# Side-chain requirements for a minibinder against a cytochrome b5 domain

A helical methionine, ringed by side chains of the starting binder, is the most distinctive residue of the site examined here. It belongs to a cytochrome b5 heme-binding domain-containing protein from Flustrina, and lies on a largely hydrophobic surface bordered by histidines and acidic residues. The binder is a helical miniprotein of 92 residues.

Target sequence: MQAVSERLFSRKEVSQHCEPHSCWVVVNNTVYDLTEFIYKHPAGEDMILEHAGLDCTSVFQDVGHSKNARNLLAKYKIGLLTEEERTSTVQT

Starting binder sequence: SNARKKKKERLEKIMDKKIAKMVKKLKPLAETPDDRLALEFMRMELYQELEELIDENLDKSEEEIEEMFDEILEEDEKEFEEKLKEAKKKRQ

Folding the sequences together gives this model.
């Protein structure tokens, strides 16, 4: 019952999306396109662009203490890192 | 239906203003790019939480909903401010 194949990205490809009009991040081996969020809520643009195209897992893990952080980025997901580039994650 | 849509739009504007005010207070304390990204993730989380709160409580008065915003924002602001101040102490 696998209805959707995941699109796979290299870290190099993700790193090319580091502008307000195309801003991607990696969190827990997953690639998120935050461009629409930035457009809808531009007041925080400068805070996210410093990490655009990069791996934000460690910062995101610190935020997850207070809320259902697992769902925070779900609607922005566009795929996964290639298996070769994945790292271990800890969610306790 | 149209009245509920307009009520939701008014509450979303109030939400935007309150989140922006909180971010303005916290942003000077976010001295590193990681601090600023953490603040942005908190901002994203607050939008998600407060939008859900509006949808779940749309039958309540706008004043009641606004008070619910204030309670959540005050708690999150306080907690995040303490985290930023502790991070600053470690850098000194």
């Amino acid at each position: 019952m696998q209805a959707v194949s995941e699109r796979l990205f290299s870290r190099k490809e993700v790193s090319q999306h580091c502008e307000p009009h195309s801003c991607w991040v990696v969190v827990n081996n997953t690639v998120y396109d935050l461009t629409e969020f930035i457009y809808k809520h531009p007041a925080g643009e400068d805070m996210i662009l410093e990490h655009a195209g990069l791996d934000c897992t460690s910062v995101f893990q610190d935020v997850g203490h207070s809320k259902n952080a697992r769902n925070l980025l779900a609607k922005y997901k566009i795929g996964l890192l290639t298996e070769e580039e994945r790292t271990s994650t800890v969610q306790t | 239906s149209n009245a509920r849509k307009k009520k939701k739009e008014r509450l979303e504007k109030i939400m935007d203003k309150k989140i922006a005010k909180m971010v303005k207070k916290l942003k000077p304390l976010a001295e590193t790019p990681d601090d600023r990204l953490a603040l942005e993730f908190m901002r994203m989380e607050l939008y998600q939480e407060l939008e859900e709160l509006i949808d779940e409580n749309l039958d309540k008065s706008e004043e009641e909903i606004e008070e619910m915003f204030d309670e959540i924002l005050e708690e999150d602001e306080k907690e995040f401010e303490e985290k930023l101040k502790e991070a600053k102490k470690k850098r000194q």

All structures and outcomes described here come from computation, and none from experiment. Each candidate is made from, and compared with, the best design so far, termed the parent.

1. For L37N, in the binder's second helix, the model expects binding to fall sharply. In the parent, Leu37 rests against Ile48, His51, Cys56 and Val59 of the target, whereas the candidate cannot be placed on the target with confidence. Asparagine is close to leucine in size, so the probable cause is polarity: an amide is costly to bury in a mostly nonpolar patch. The parent is retained.

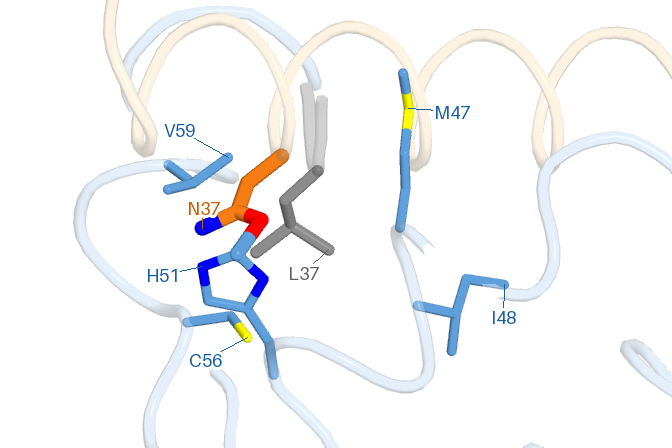
The L37N substitution beside target Met47, Ile48, His51, Cys56 and Val59, with the old side chain in gray, the new one in orange and target residues in blue. Each close-up shows one of several predicted models, with close polar atoms joined by dashes; the discussion ignores those that don't recur across predictions.

2. If the binder takes on A87L, in its third helix, its engagement with the target is predicted to be enhanced. Ala87 makes no stable contact, but the longer leucine reaches target Asp62. Binder Met42 and Lys83 also settle against target Val63, although Lys83 gives up its hydrogen bond to the Asp62 backbone. The gain plausibly comes from broader packing at this edge of the site. The candidate becomes the parent.

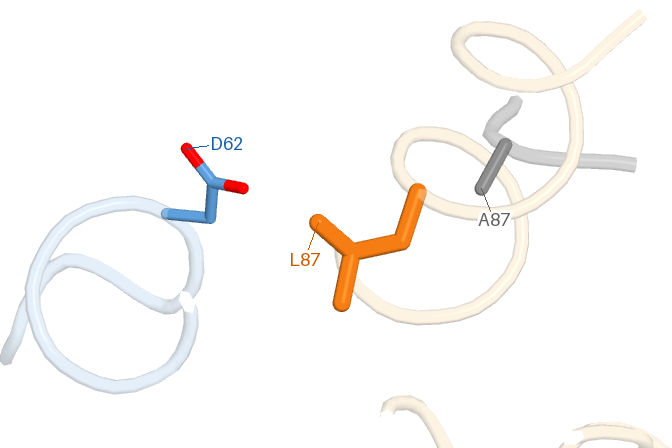
A87L beside target Asp62, with the previous binder superimposed on the new pose.

3. With L39F and R43K, both in the second helix, predicted binding weakens. Phe39 lies against target Met47 just as the leucine does. Arg43 packs against target Phe37 and His41 and hydrogen-bonds to the His41 backbone, whereas Lys43 only grazes this region. Either the shorter reach of lysine or the bulk of phenylalanine could be responsible, and neither substitution is kept.

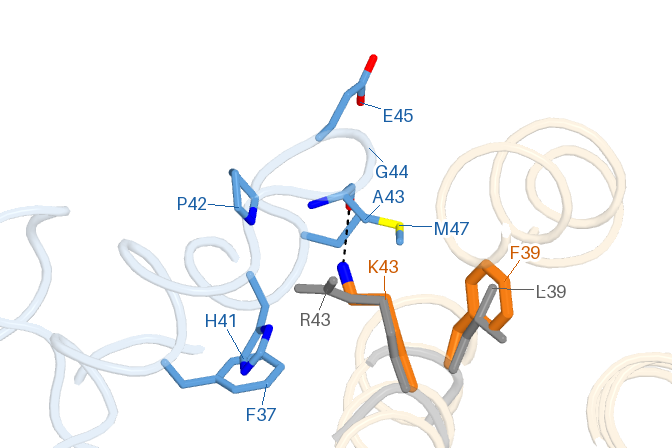
R43K and L39F, shown with target residues including Phe37, His41, Ala43 and Met47.

4. The variant carrying L37A and A38M, at adjacent positions of the second helix, is computed to be detrimental. Ala37 retains target His51 but no longer reaches Cys56 or Val59. Met38 spreads over target Val59, Asp62 and Val63, while binder Met42 and Lys83 withdraw from Val63. Read alongside L37N, this suggests that new packing nearby does not make up for the missing leucine. The parent stands.

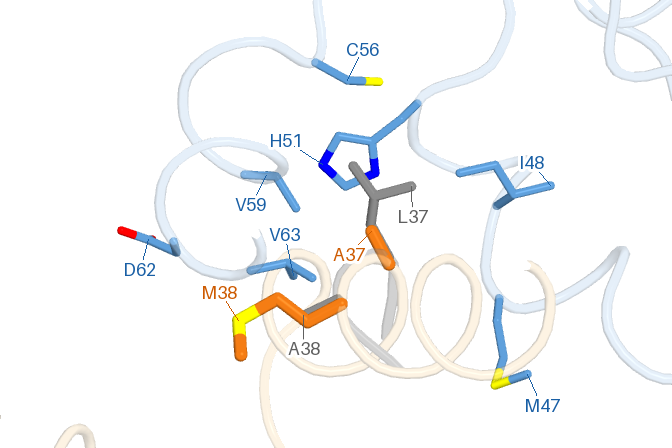
L37A and A38M, shown with target residues including His51, Cys56, Val59, Asp62 and Val63.

5. For F41T, E45R and E49I, along the second helix, the model expects a steep fall in binding. The parent's Phe41 contacts target Cys56, Val59, Phe60 and His65. Its Glu45 hydrogen-bonds to target Ser66 and lies against Ala69 and Leu72, while its Glu49 only brushes target Asn68. The candidate yields no reliable complex to inspect. Replacing an aromatic ring with a small polar group is a likely cause, but the effects cannot be separated, and the set is discarded.

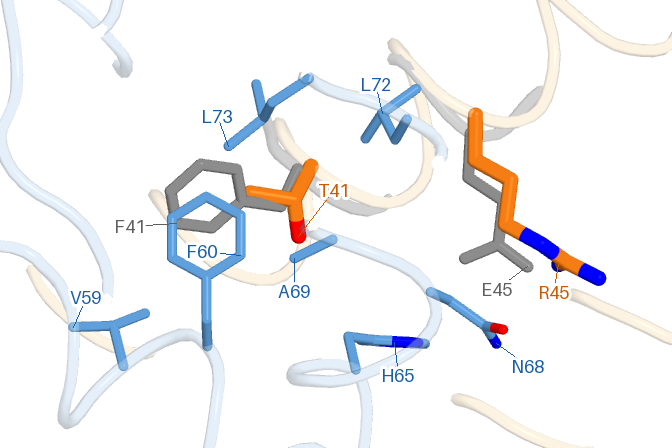
F41T and E45R, shown with target residues including Val59, Phe60, His65, Ala69 and Leu72.

6. If the binder takes on R36V and F41I, again in the second helix, its engagement is expected to be severely impaired. The model finds no dependable arrangement of the two proteins. Valine cannot reproduce the salt bridge from Arg36 to target Glu50, and has less length to lay along Met47. Isoleucine keeps position 41 hydrophobic but may fill the space beside target Phe60 less well than a flat ring. Either loss could dominate, and the parent is unchanged.

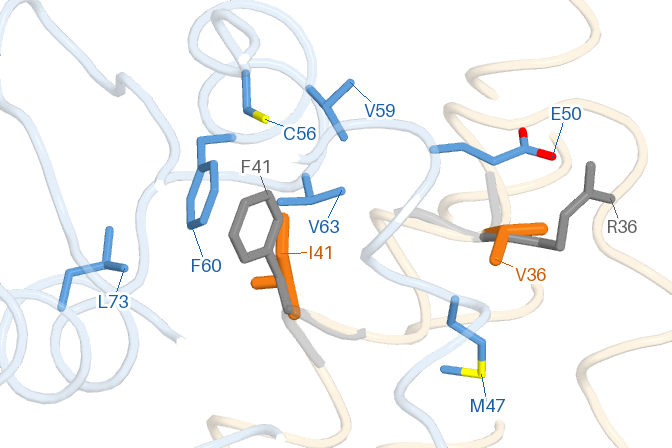
F41I and R36V, shown with target residues including Met47, Glu50, Val59 and Phe60.

7. With A38V and E45G, both in the second helix, modelled binding improves. Val38 rests on target Val63, which alanine scarcely reaches, and binder Phe41 gains contact with the same residue. Gly45 forfeits the hydrogen bond to target Ser66 and the packing against Leu72, so the glutamate is apparently dispensable. Since glycine ordinarily destabilizes a helix, closer packing around Val63 is an attractive explanation, though removing a partly buried charge may also help. Both substitutions pass into the new parent.

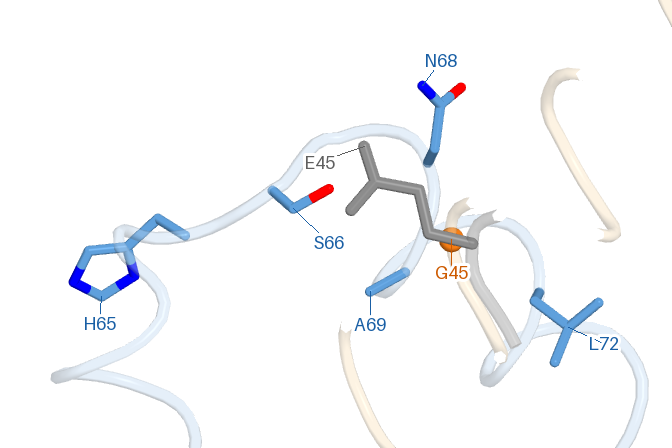
E45G beside target His65, Ser66, Asn68, Ala69 and Leu72.

8. The computed verdict on K6E, R43F and K90R, one in each helix, is favorable. Arg90 forms a salt bridge with target Asp62, which the lysine hardly reaches. Neither Glu6 nor Phe43 holds a stable contact, so the hydrogen bonds from Arg43 to the target backbone at His41 and Ala43 disappear. Elsewhere, binder Leu37 gains target Ile48 and binder Val38 gains target Val59, suggesting a small reseating of the helix. No single substitution can be credited, and all three are carried forward.

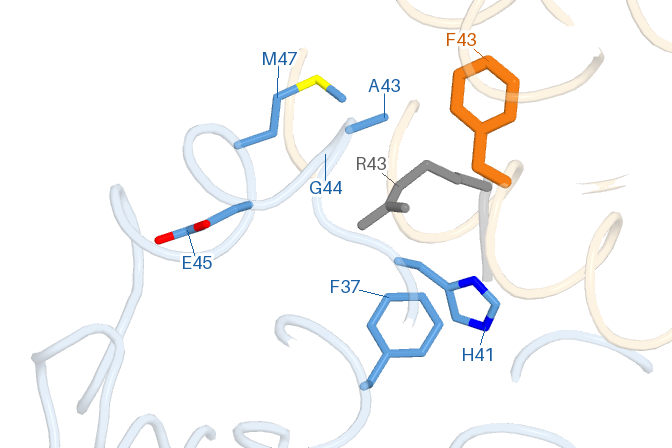
R43F, shown with target residues including Phe37, His41, Ala43 and Met47.

9. For R36Q alone, the model expects binding to fall markedly. Binder Arg36 lies along target Met47 and pairs with Glu50, while the shorter, neutral glutamine only skims both. The loss spreads: binder Lys27 parts from target Asp46 and Met47, and binder Pro33 from Glu50. The arginine therefore appears to secure this whole acidic margin through its combination of length and charge. The parent is retained.

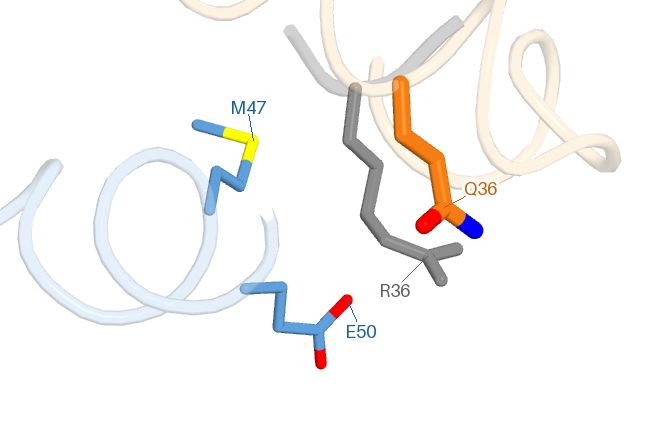
R36Q beside target Met47 and Glu50.

10. If the binder takes on A20L in the first helix and R36S in the second, its engagement is predicted to be greatly impaired. Leu20 makes firmer contact with target Ala43, and Ser36 still touches Met47, but the salt bridge to Glu50 is gone. Binder Met44 also loses target Leu34 and Ile48. The result is consistent with a need for charge at position 36, although Leu20 may contribute. Neither change is adopted.

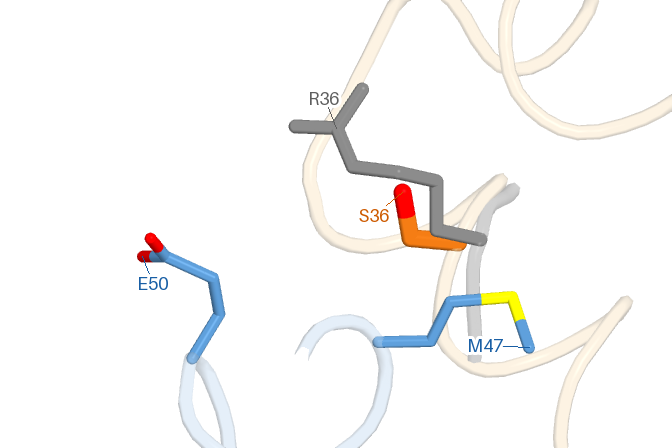
R36S beside target Met47 and Glu50.

11. With R36Y, G45Y and Q48S, all in the second helix, predicted binding weakens substantially. Tyr36 preserves packing against target Met47 without the ion pair, and Tyr45 reaches target Asn68. The parent's Gln48 contacts target Asn68, Asn71 and Leu72 and hydrogen-bonds to Lys75, whereas serine keeps only a faint touch on Leu72. The added aromatic surface seemingly cannot offset the polar interactions lost at both ends of the helix. The candidate is set aside.

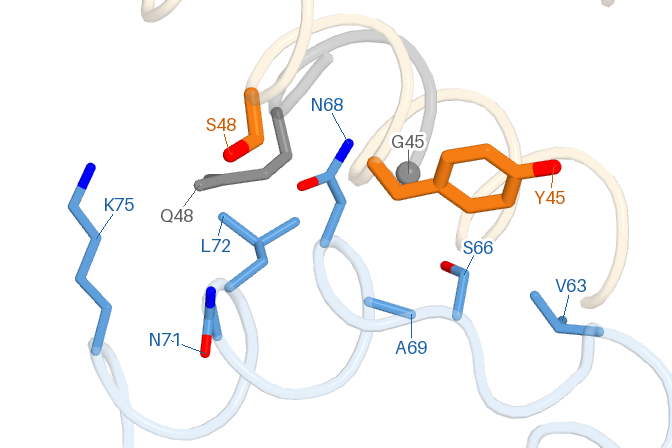
Q48S and G45Y, shown with target residues including Asn68, Asn71, Leu72 and Lys75.

12. The pairing of E51M in the second helix with R90Q in the third is computed to be inconsequential. Binder Glu51 only grazes target Lys40, and methionine finds no lasting partner there. Gln90 loses the salt bridge to target Asp62. Unless the two changes offset each other, that bridge contributes little, as is common for ion pairs at the edge of an interface. The parent remains in place.

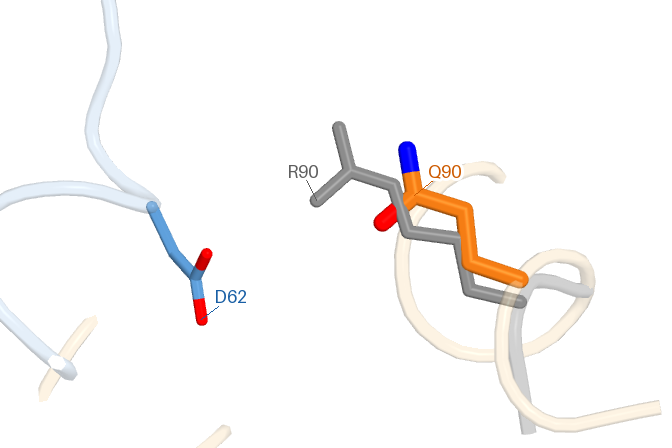
R90Q beside target Asp62.

13. For A20S in the first helix, together with D34N and F41L in the second, the model expects a large drop in binding. Ser20, like alanine, scarcely meets target Ala43. Asn34 stays against target Val59 but loses the hydrogen bond to His51. Leu41 retains target Phe60 and Val63, yet misses Cys56, Val59 and Leu73, all of which the phenylalanine reaches. An underfilled pocket and the lost hydrogen bond are both plausible causes, and the substitutions are dropped.

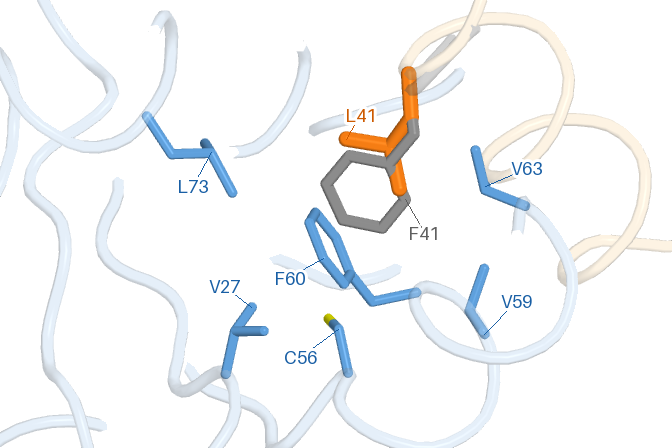
F41L among target Val27, Cys56, Val59, Phe60, Val63 and Leu73.

14. If the binder takes on Y47P and E49Q, late in the second helix, its modelled engagement is strongly impaired. Binder Tyr47 lies against target Phe37 and His41, and proline keeps only the latter. Binder Asp16 also loses its hydrogen bond to His41, while Gln49 remains as marginal to target Asn68 as the glutamate. Proline is the likelier cause, since it removes an aromatic ring and lacks the backbone hydrogen that helical bonding requires. The parent is kept.

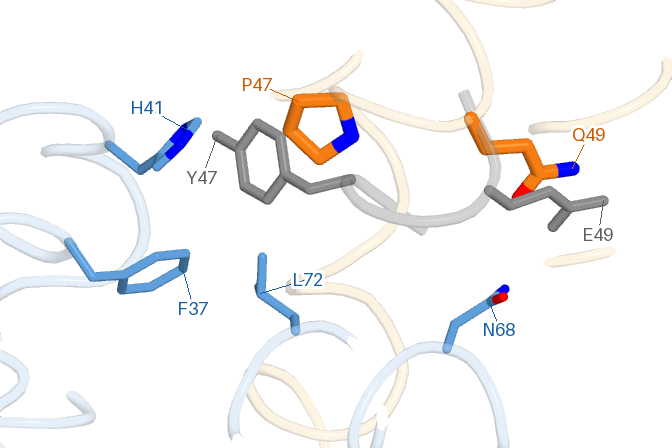
Y47P and E49Q, shown with target Phe37, His41, Asn68 and Leu72.

15. With R36H and E49I, computed binding becomes far weaker. His36 touches target Met47 and Glu50 and even hydrogen-bonds to the latter, but forms no salt bridge. Ile49 gains contact with target Asn68 as binder Gln48 loses it. Histidine is mostly uncharged at neutral pH, which suggests that a hydrogen bond is a poor replacement for the ion pair, although Ile49 may share responsibility. Neither substitution is retained.

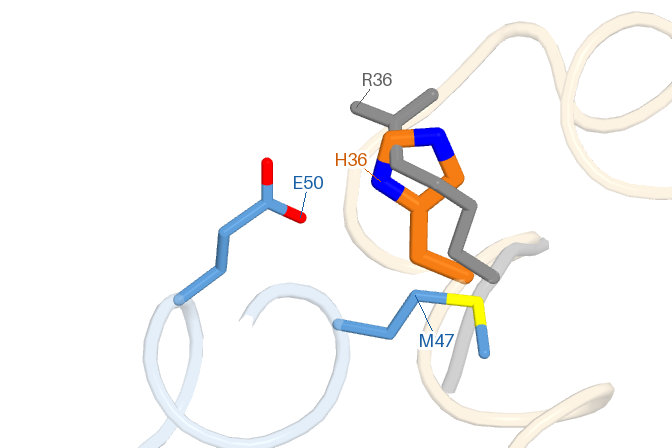
R36H beside target Met47 and Glu50.

16. The variant combining R36S, F41L and G45P in the second helix is predicted to be highly detrimental. Ser36 lacks the bridge to target Glu50, and Leu41 again falls short of target Cys56, Val59 and Leu73. Pro45 adds contact with target Asn68 and Leu72 but may distort the helix. Each change is a credible liability, and the parent stands.

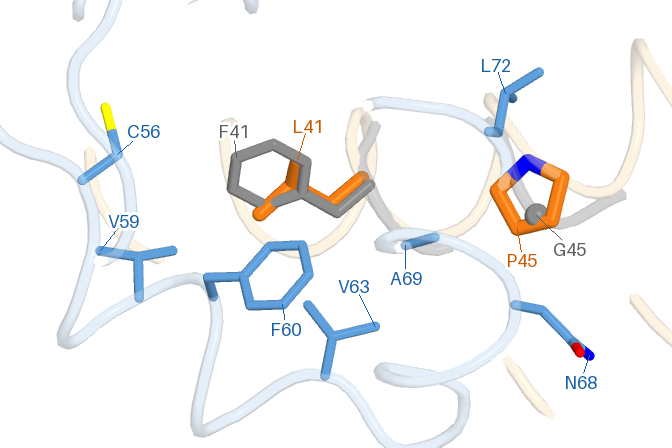
F41L and G45P, shown with target residues including Cys56, Phe60, Val63, Asn68 and Leu72.

The best design overall is candidate 8, which carries K6E, A38V, R43F, E45G, A87L and K90R relative to the start. Its interface is modelled with confidence, and its predicted binding is far better than that of the starting binder.

Final binder sequence: SNARKEKKERLEKIMDKKIAKMVKKLKPLAETPDDRLVLEFMFMGLYQELEELIDENLDKSEEEIEEMFDEILEEDEKEFEEKLKELKKRRQ

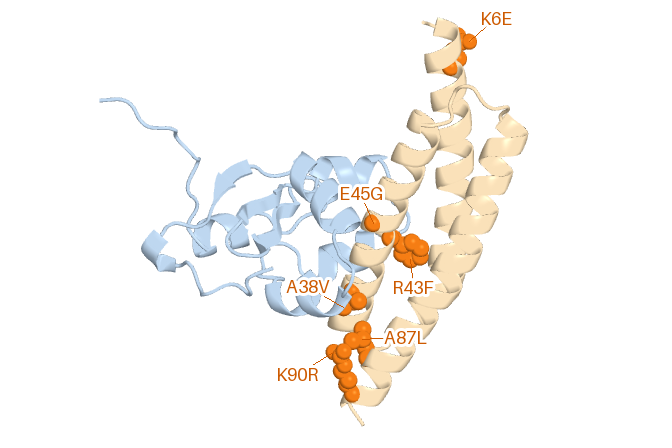
The whole final complex, with the target in pale blue, the binder in pale orange and the side chains that differ from the start as orange spheres.

The predictions favor a binder whose second helix carries the interface. Single substitutions give the clearest support to arginine at position 36, spanning target Met47 and Glu50, and to hydrophobic leucine at 37, against target Ile48, Cys56 and Val59. Combined substitutions point to phenylalanine at 41 for the pocket around target Phe60. More tentatively, they support binder Asp34 at target His51, an aromatic residue at 47 beside target Phe37, and binder Gln48 reaching target Lys75.

Around this core, the model favors added nonpolar packing near target Asp62 and Val63, supplied by binder Leu87 and perhaps Val38. It does not require the original polar contacts at positions 43 and 45, nor apparently the salt bridge at 90. The changes to avoid are neutral residues at 36, small or polar residues at 37, smaller side chains at 41, and probably proline within the contacting stretch of the second helix.